User: The target is a bacterial DUF2190 domain-containing protein.

Target sequence: MTGTSAQGTKGFKAGGAIGARLFIKFGSADDSVVQGAAATDLLIGVSTDISADSGEPVDVHTDGIREIIYGGNVTRGAKLTSDASGKAITAAPAQGVNNQIGGIAMVSGVSGDIGLVKIAPSTMQGA

Starting minibinder: EDLYERMYKMMRKLMQEMEPDEPEYKEFMEKLDRFDRLFDERIESGGGGEPFSDEEVEEYLDDLEEIEERYKKRKRRERQ

The two are predicted to dock like this:
């Protein structure tokens, strides 16, 4: 798959139920994706505002500035990783531990808020 | 509340207020895409933090507000 724009959206198969505005990772099958479930999950993007049941087509935003549900307190500029439900939380990796970052928070908020993430995959190791 | 926070909150507001198939949403997304690309370009060339001057952020915020105003006027005309 070759990305062609900063506002890319790619189609996949849902490997389980996928809620709206959550971090997404690759699933076990080649063309499948599932919600992120841990700060160590490699994140490929954020689901759209449309949820999907297992086996359904699902679109994933792979770049750009997108809505995401926060799973905790977030300050603008924080590096965001996934909690157990695919919600965005501020990465706080333990010493020597890698967290997989999905992007940067563009607005501050609290758990349950719909926030904004600038999608920018990276890895952050705890100091 | 600083200008960057106001601008990003306006972006979020527009995403929630408009449907993806509306012409004003398409216009908004084109401006957002340009902002995102320029943001990355300036971070790469100059450093971290917020890459735009207050004047640039104010101009962008004005553009977003103008899009919202046109959307609201069109929606009012469509209502009976």
């Amino acid at each position: 798959m070759t990305g062609t724009s900063a506002q890319g959206t790619k189609g996949f198969k849902a490997g389980g139920a996928i809620g709206a505005r959550l971090f997404i990772k690759f699933g076990s099958a080649d063309d499948s994706v599932v919600q992120g479930a841990a700060a160590t999950d490699l994140l490929i993007g954020v689901s759209t505002d449309i949820s999907a049941d297992s086996g359904e087509p699902v679109d994933v935003h792979t770049d750009g500035i997108r809505e995401i549900i926060y799973g905790g307190n977030v300050t603008r500029g924080a590096k965001l990783t996934s909690d157990a439900s695919g919600k965005a939380i501020t990465a706080a990796p333990a010493q020597g531990v890698n967290n997989q970052i999905g992007g940067i928070a563009m607005v501050s908020g609290v758990s349950g808020d719909i926030g904004l993430v600038k999608i920018a995959p990276s890895t952050m190791q705890g100091a | 509340e600083d200008l960057y926070e106001r601008m990003y909150k306006m972006m979020r507001k527009l995403m929630q207020e408009m449907e993806p198939d509306e012409p004003e949403y398409k216009e908004f997304m084109e401006k957002l895409d340009r902002f995102d690309r320029l943001f990355d370009e300036r971070i790469e060339s100059g450093g971290g933090g917020e890459p735009f001057s207050d004047e640039e952020v104010e101009e962008y915020l004005d553009d977003l507000e103008e899009i919202e105003e046109r959307y609201k006027k069109r929606k009012r005309r469509e209502r009976q």

Advisor: Structures and outcomes here are computed rather than measured, with each effect drawn from comparing predicted interfaces.

User: What does F39W do to the binder?

Advisor: The modelled interface improves, and this mutant becomes the running best. F39, in helix 2, rests against target K118; the larger tryptophan keeps that contact and also reaches target M106. The added nonpolar contact may outweigh binder E5 losing its salt bridge to target R76 and its hydrogen bond to the target's S108 backbone.

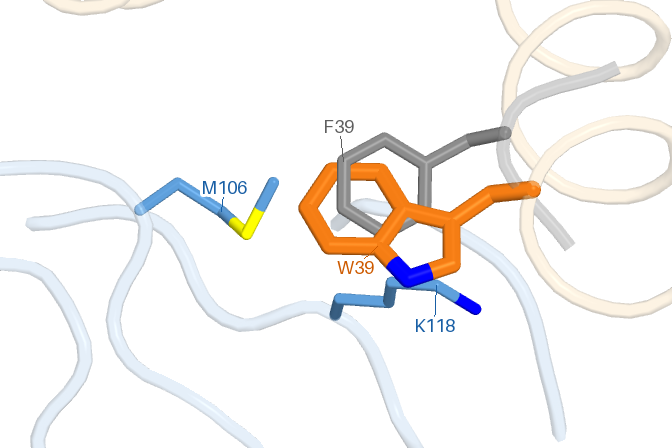
F39W beside target M106 and K118, with the old side chain gray, the new one orange and target residues blue. Throughout, dashed lines are the polar contacts of just the one model drawn; only those that persist from model to model count as bonds in the text.

User: What about adding Q16R, F35Y, D40E and E50D?

Advisor: This mutant ranks far worse. In the running best, Q16 grazes target E67 and I114, F35 lies against target I65, and D40 and E50 form salt bridges with target K118 and R76, respectively. The mutant cannot be placed reliably, so its contacts are unknown and no single edit takes the blame.

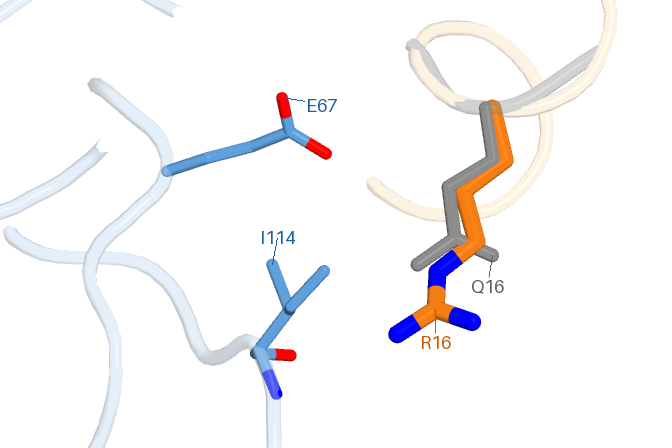
Q16R laid onto the earlier pose, near target E67 and I114.

User: And D2M, R12M, D36L and W39S?

Advisor: By the model, this mutant is far less likely to bind, and its placement is uncertain. It removes the acids paired with target R76 and K118, the arginine that hydrogen-bonds to the target's I114 backbone, and the ring covering target M106 and K118. Any of these losses could matter.

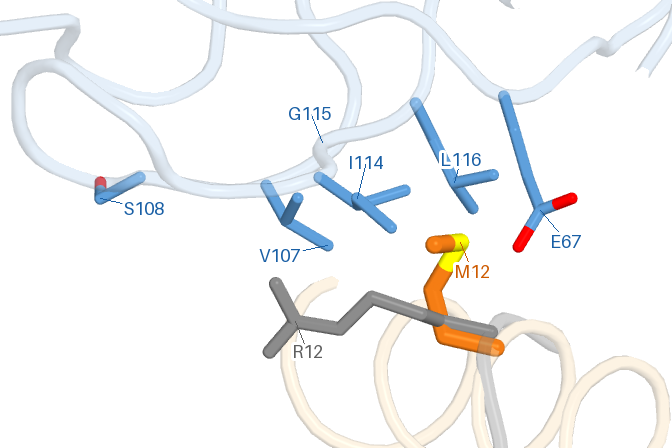
R12M overlaid on the earlier pose, near target I114, G115 and L116.

User: How do R12L, E30R, D33E and E50D fare?

Advisor: The ranking is about the same, so none is carried forward. L12, in helix 1, trades a hydrogen bond for close contact with target I114, G115 and L116. R30 loses a faint contact with target T4, E33 still skims target S5, and D50 keeps the bridge to target R76. Elsewhere, binder Y4 and E5 gain contacts while M15 leaves target I65. Gains and losses may cancel.

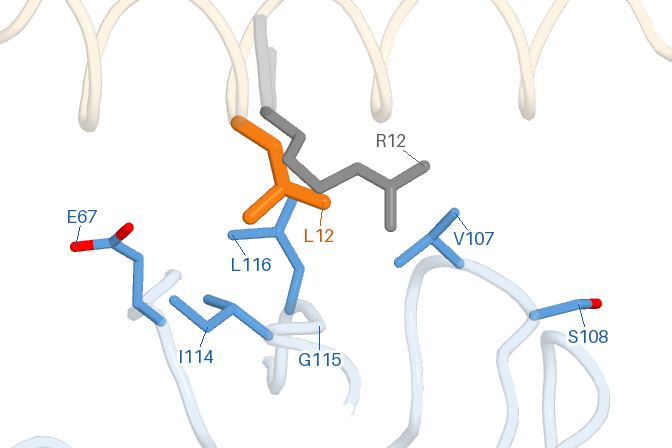
R12L beside target I114, G115 and L116.

User: What happens with D2W, Y4Q, R12F and W39D?

Advisor: The modelled interface deteriorates sharply, leaving no dependable pose. Beforehand, D2 pairs with target R76, Y4 brushes it, and R12 bonds to the target's I114 backbone. W39D puts a small acid where a broad ring covers target M106 and K118, a plausible cost that this combination cannot isolate.

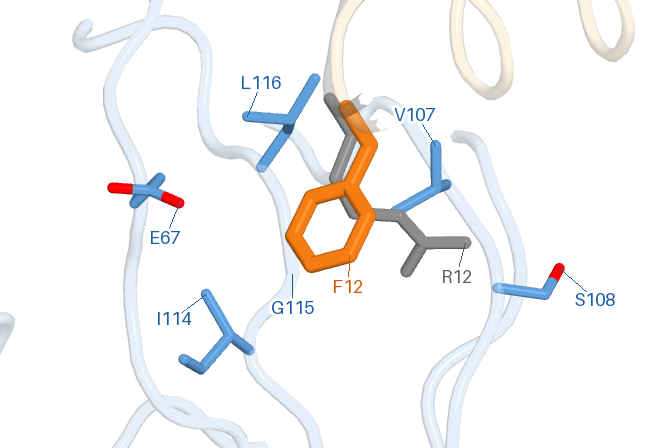
R12F superimposed on the earlier pose, near target I114, G115 and L116.

User: And E5K, Y8I, D33Q and W39D?

Advisor: Together they are predicted to weaken binding greatly, and no reliable arrangement emerges. E5 and D33 make only faint contacts in the running best, but Y8 leans on target R76 and M106, and W39 on M106 and K118. Losing both rings may uncover that patch, and K5 could repel R76.

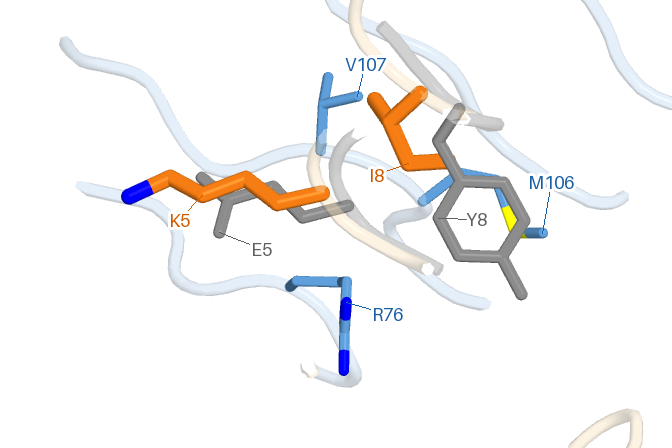
Y8I and E5K laid onto the earlier pose, near target R76, M106 and V107.

User: What does R12L do alone?

Advisor: It ranks higher and joins F39W in the running best. The hydrogen bond to the target's I114 backbone gives way to leucine nestling against I114 and G115. This strand seems to suit a compact nonpolar side chain, which is cheaper to bury than a charged one. The result also suggests that its three earlier companions collectively offset the benefit.

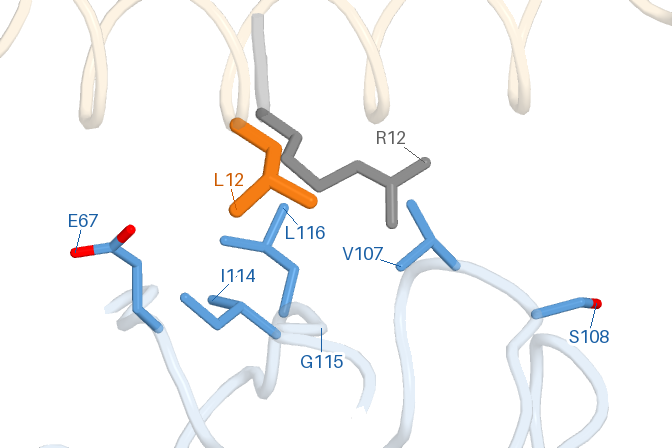
R12L with target I114, G115 and their neighbours.

User: What about Y4F, M11R, L12E and L32Q?

Advisor: The mutant ranks far lower, with no trustworthy pose. Y4 only brushes target R76 beforehand, whereas M11 meets target L116, L12 meets I114 and G115, and L32 meets I65. Making those three binder residues charged or polar probably spoils their match to this nonpolar surface.

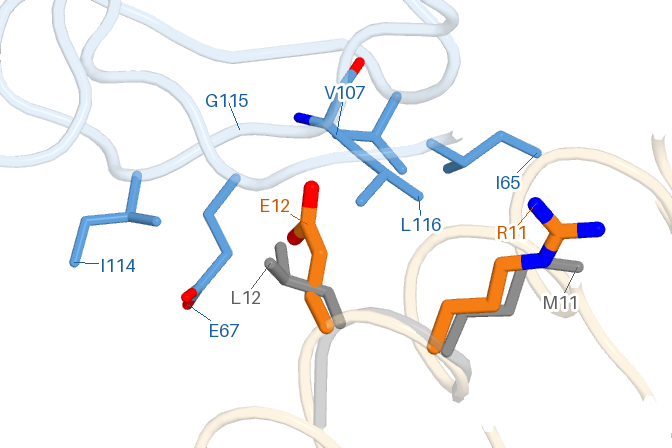
L12E and M11R overlaid on the earlier pose, near target I114, G115 and L116.

User: How about E5Y, L32K, D36P and E50A?

Advisor: Binding becomes far less likely, by the model, and the new contacts cannot be assigned. E5 has little contact to lose, but L32 sits against target I65, D36 touches target G64 and I65 while pairing with K118, and E50 pairs with target R76. The edits remove both bridging acids, and proline may also distort helix 2.

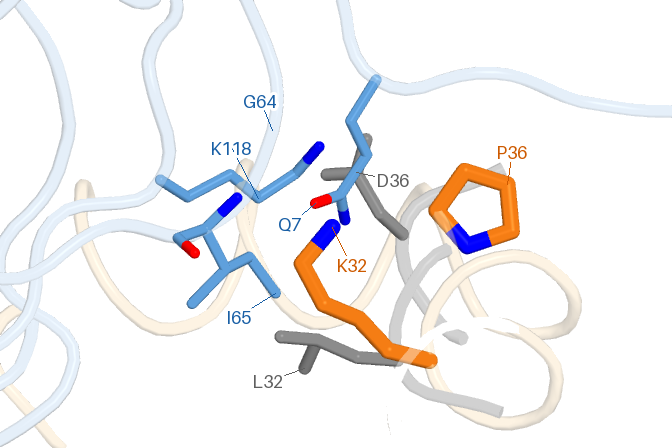
D36P and L32K superimposed on the earlier pose, near target G64, I65 and K118.

User: What comes of Y4F, R37K, D40N and E50P?

Advisor: This combination ranks far worse. F4 still grazes target R76, and K37 loses only faint contacts with target S5 and A6. N40 replaces the salt bridge to target K118 with a hydrogen bond, while P50 gives up the bridge to R76. The lost charge pairs are the likeliest explanation, though their shares are unclear.

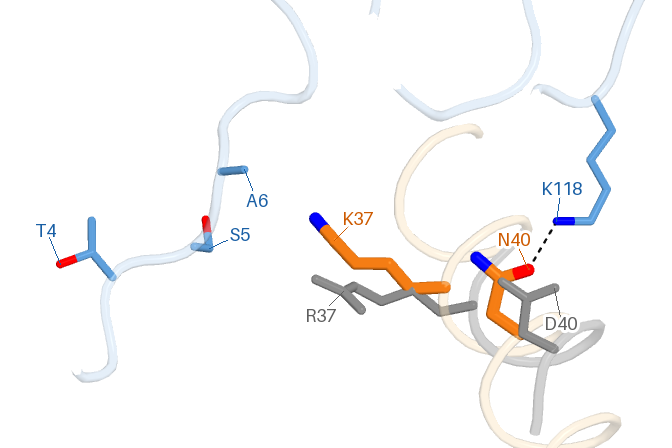
R37K and D40N with target T4, S5, A6 and K118.

User: And E50D by itself?

Advisor: It is predicted to weaken binding. This loop residue still bridges to target R76 with its shorter side chain. Binder Y4 even gains contact with R76, and E5 with target V107 and the S108 backbone, so the contacts do not explain the decline.

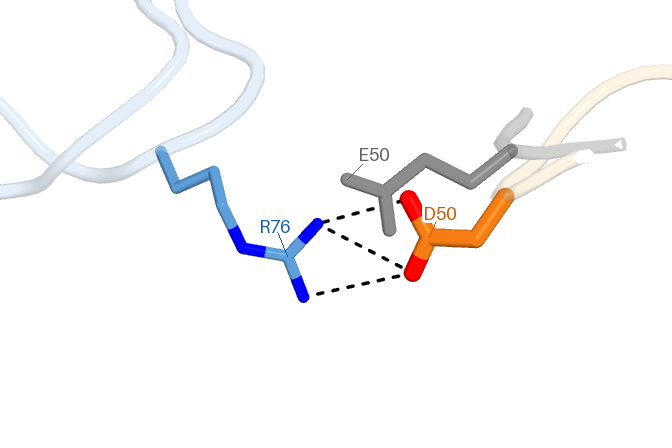
E50D beside target R76.

User: What does E50Q do?

Advisor: It also ranks lower than the running best. Glutamine has glutamate's length without its charge, and the salt bridge to target R76 fades to a glancing contact. Charge appears useful here, although E50D shows that it is not the whole story.

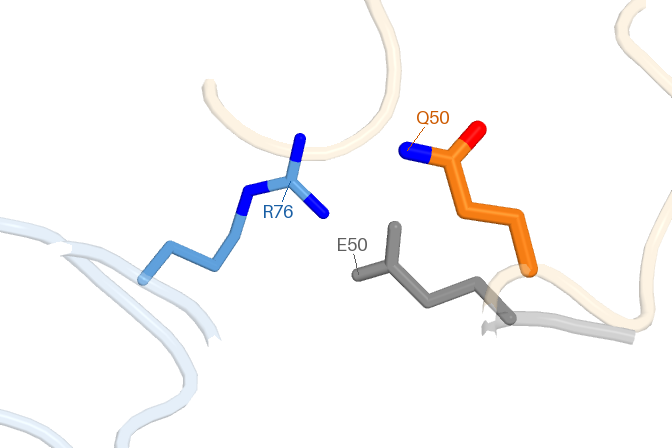
E50Q beside target R76.

User: What about M11N?

Advisor: The modelled interface deteriorates severely from this one edit, and the binder has no reliable placement. M11, in helix 1, lies against target L116. Asparagine is shorter and polar, so it probably cannot fill that space or supply the same hydrophobic contact.

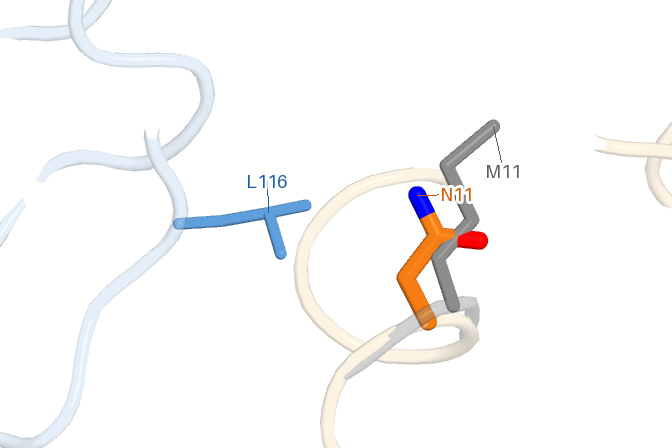
M11N laid onto the earlier pose, near target L116.

User: How do M18L, E44A, G49L and E50D fare?

Advisor: The mutant ranks better, and all four edits enter the running best. Positions 18, in a loop, and 44, in helix 2, have no lasting target contact before or after. Loop residue L49 newly brushes target G77 and I104, and D50 keeps the bridge to target R76. Binder Y4 and E5 gain the same contacts as with E50D alone. Since that edit ranks worse alone, the benefit presumably depends on one or more of the other three, perhaps through loop shape or helix stability.

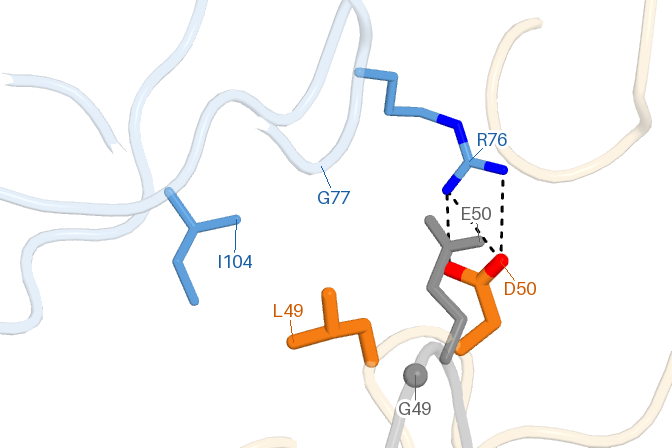
E50D and G49L with target R76, G77 and I104.

User: And D33R?

Advisor: The ranking is essentially unchanged, so D33 stays. Neither side chain holds a contact with the target from this helix 2 position, which may be why reversing the charge is tolerated.

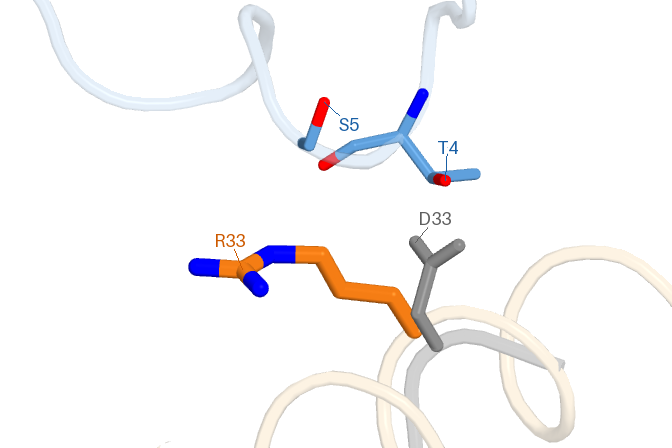
D33R with target T4 and S5.

User: What does D2I do?

Advisor: The mutant is less likely to bind, by the model, and is not kept. Isoleucine in this N-terminal loop cannot form D2's salt bridge to target R76. Binder Y4 also loses its close contact with R76, and E5 loses both its R76 bridge and its contact with target V107, suggesting that D2 helps seat the start of helix 1.

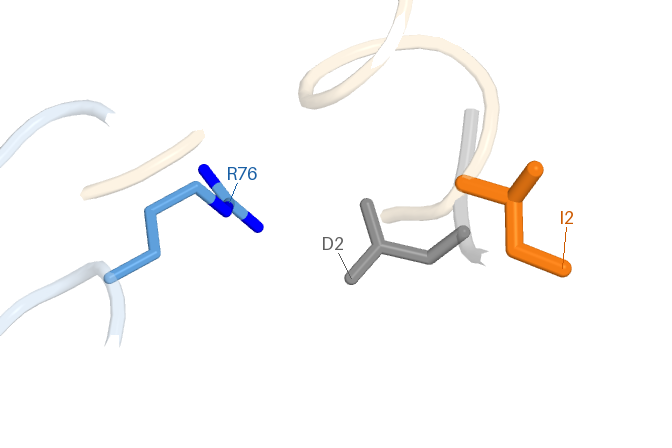
D2I beside target R76.

User: Which design is best overall, and what does this target want?

Advisor: The best carries R12L, M18L, F39W, E44A, G49L and E50D. It ranks far higher than the start, and its interface is confidently predicted.

Final sequence: EDLYERMYKMMLKLMQELEPDEPEYKEFMEKLDRFDRLWDERIASGGGLDPFSDEEVEEYLDDLEEIEERYKKRKRRERQ

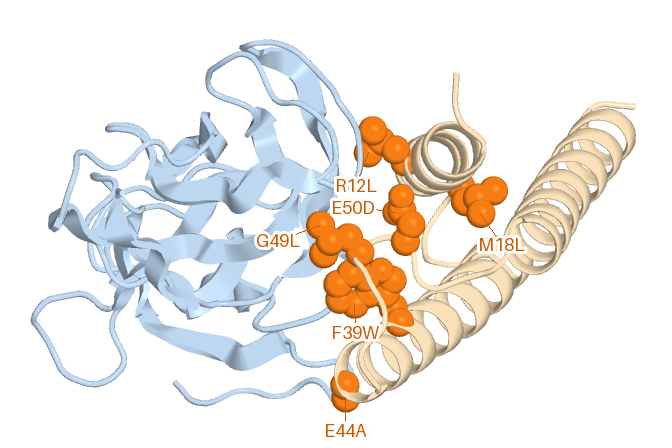
The final complex, with the target pale blue, the binder pale orange and side chains that differ from the start as orange spheres.

The predictions favor a nonpolar centre: binder M11 on target L116, L12 on I114 and G115, M15 on I65 and L116, and L32 and F35 on I65. Aromatic rings extend it, with binder Y8 on target M106 and L116, and W39 along K118. Single edits support the choices at positions 11, 12 and 39; the others rest on contacts or combined edits.

Around that centre, the predictions favor acids: binder D2, E5 and D50 facing target R76, and binder D36 and D40 facing target K118. At position 50, aspartate comes out ahead of glutamate only alongside M18L, E44A and G49L. They argue against putting polar residues in the centre or neutralizing the bridging acids and, less directly, against replacing the rings at positions 8 and 39 with smaller side chains or placing proline in helix 2.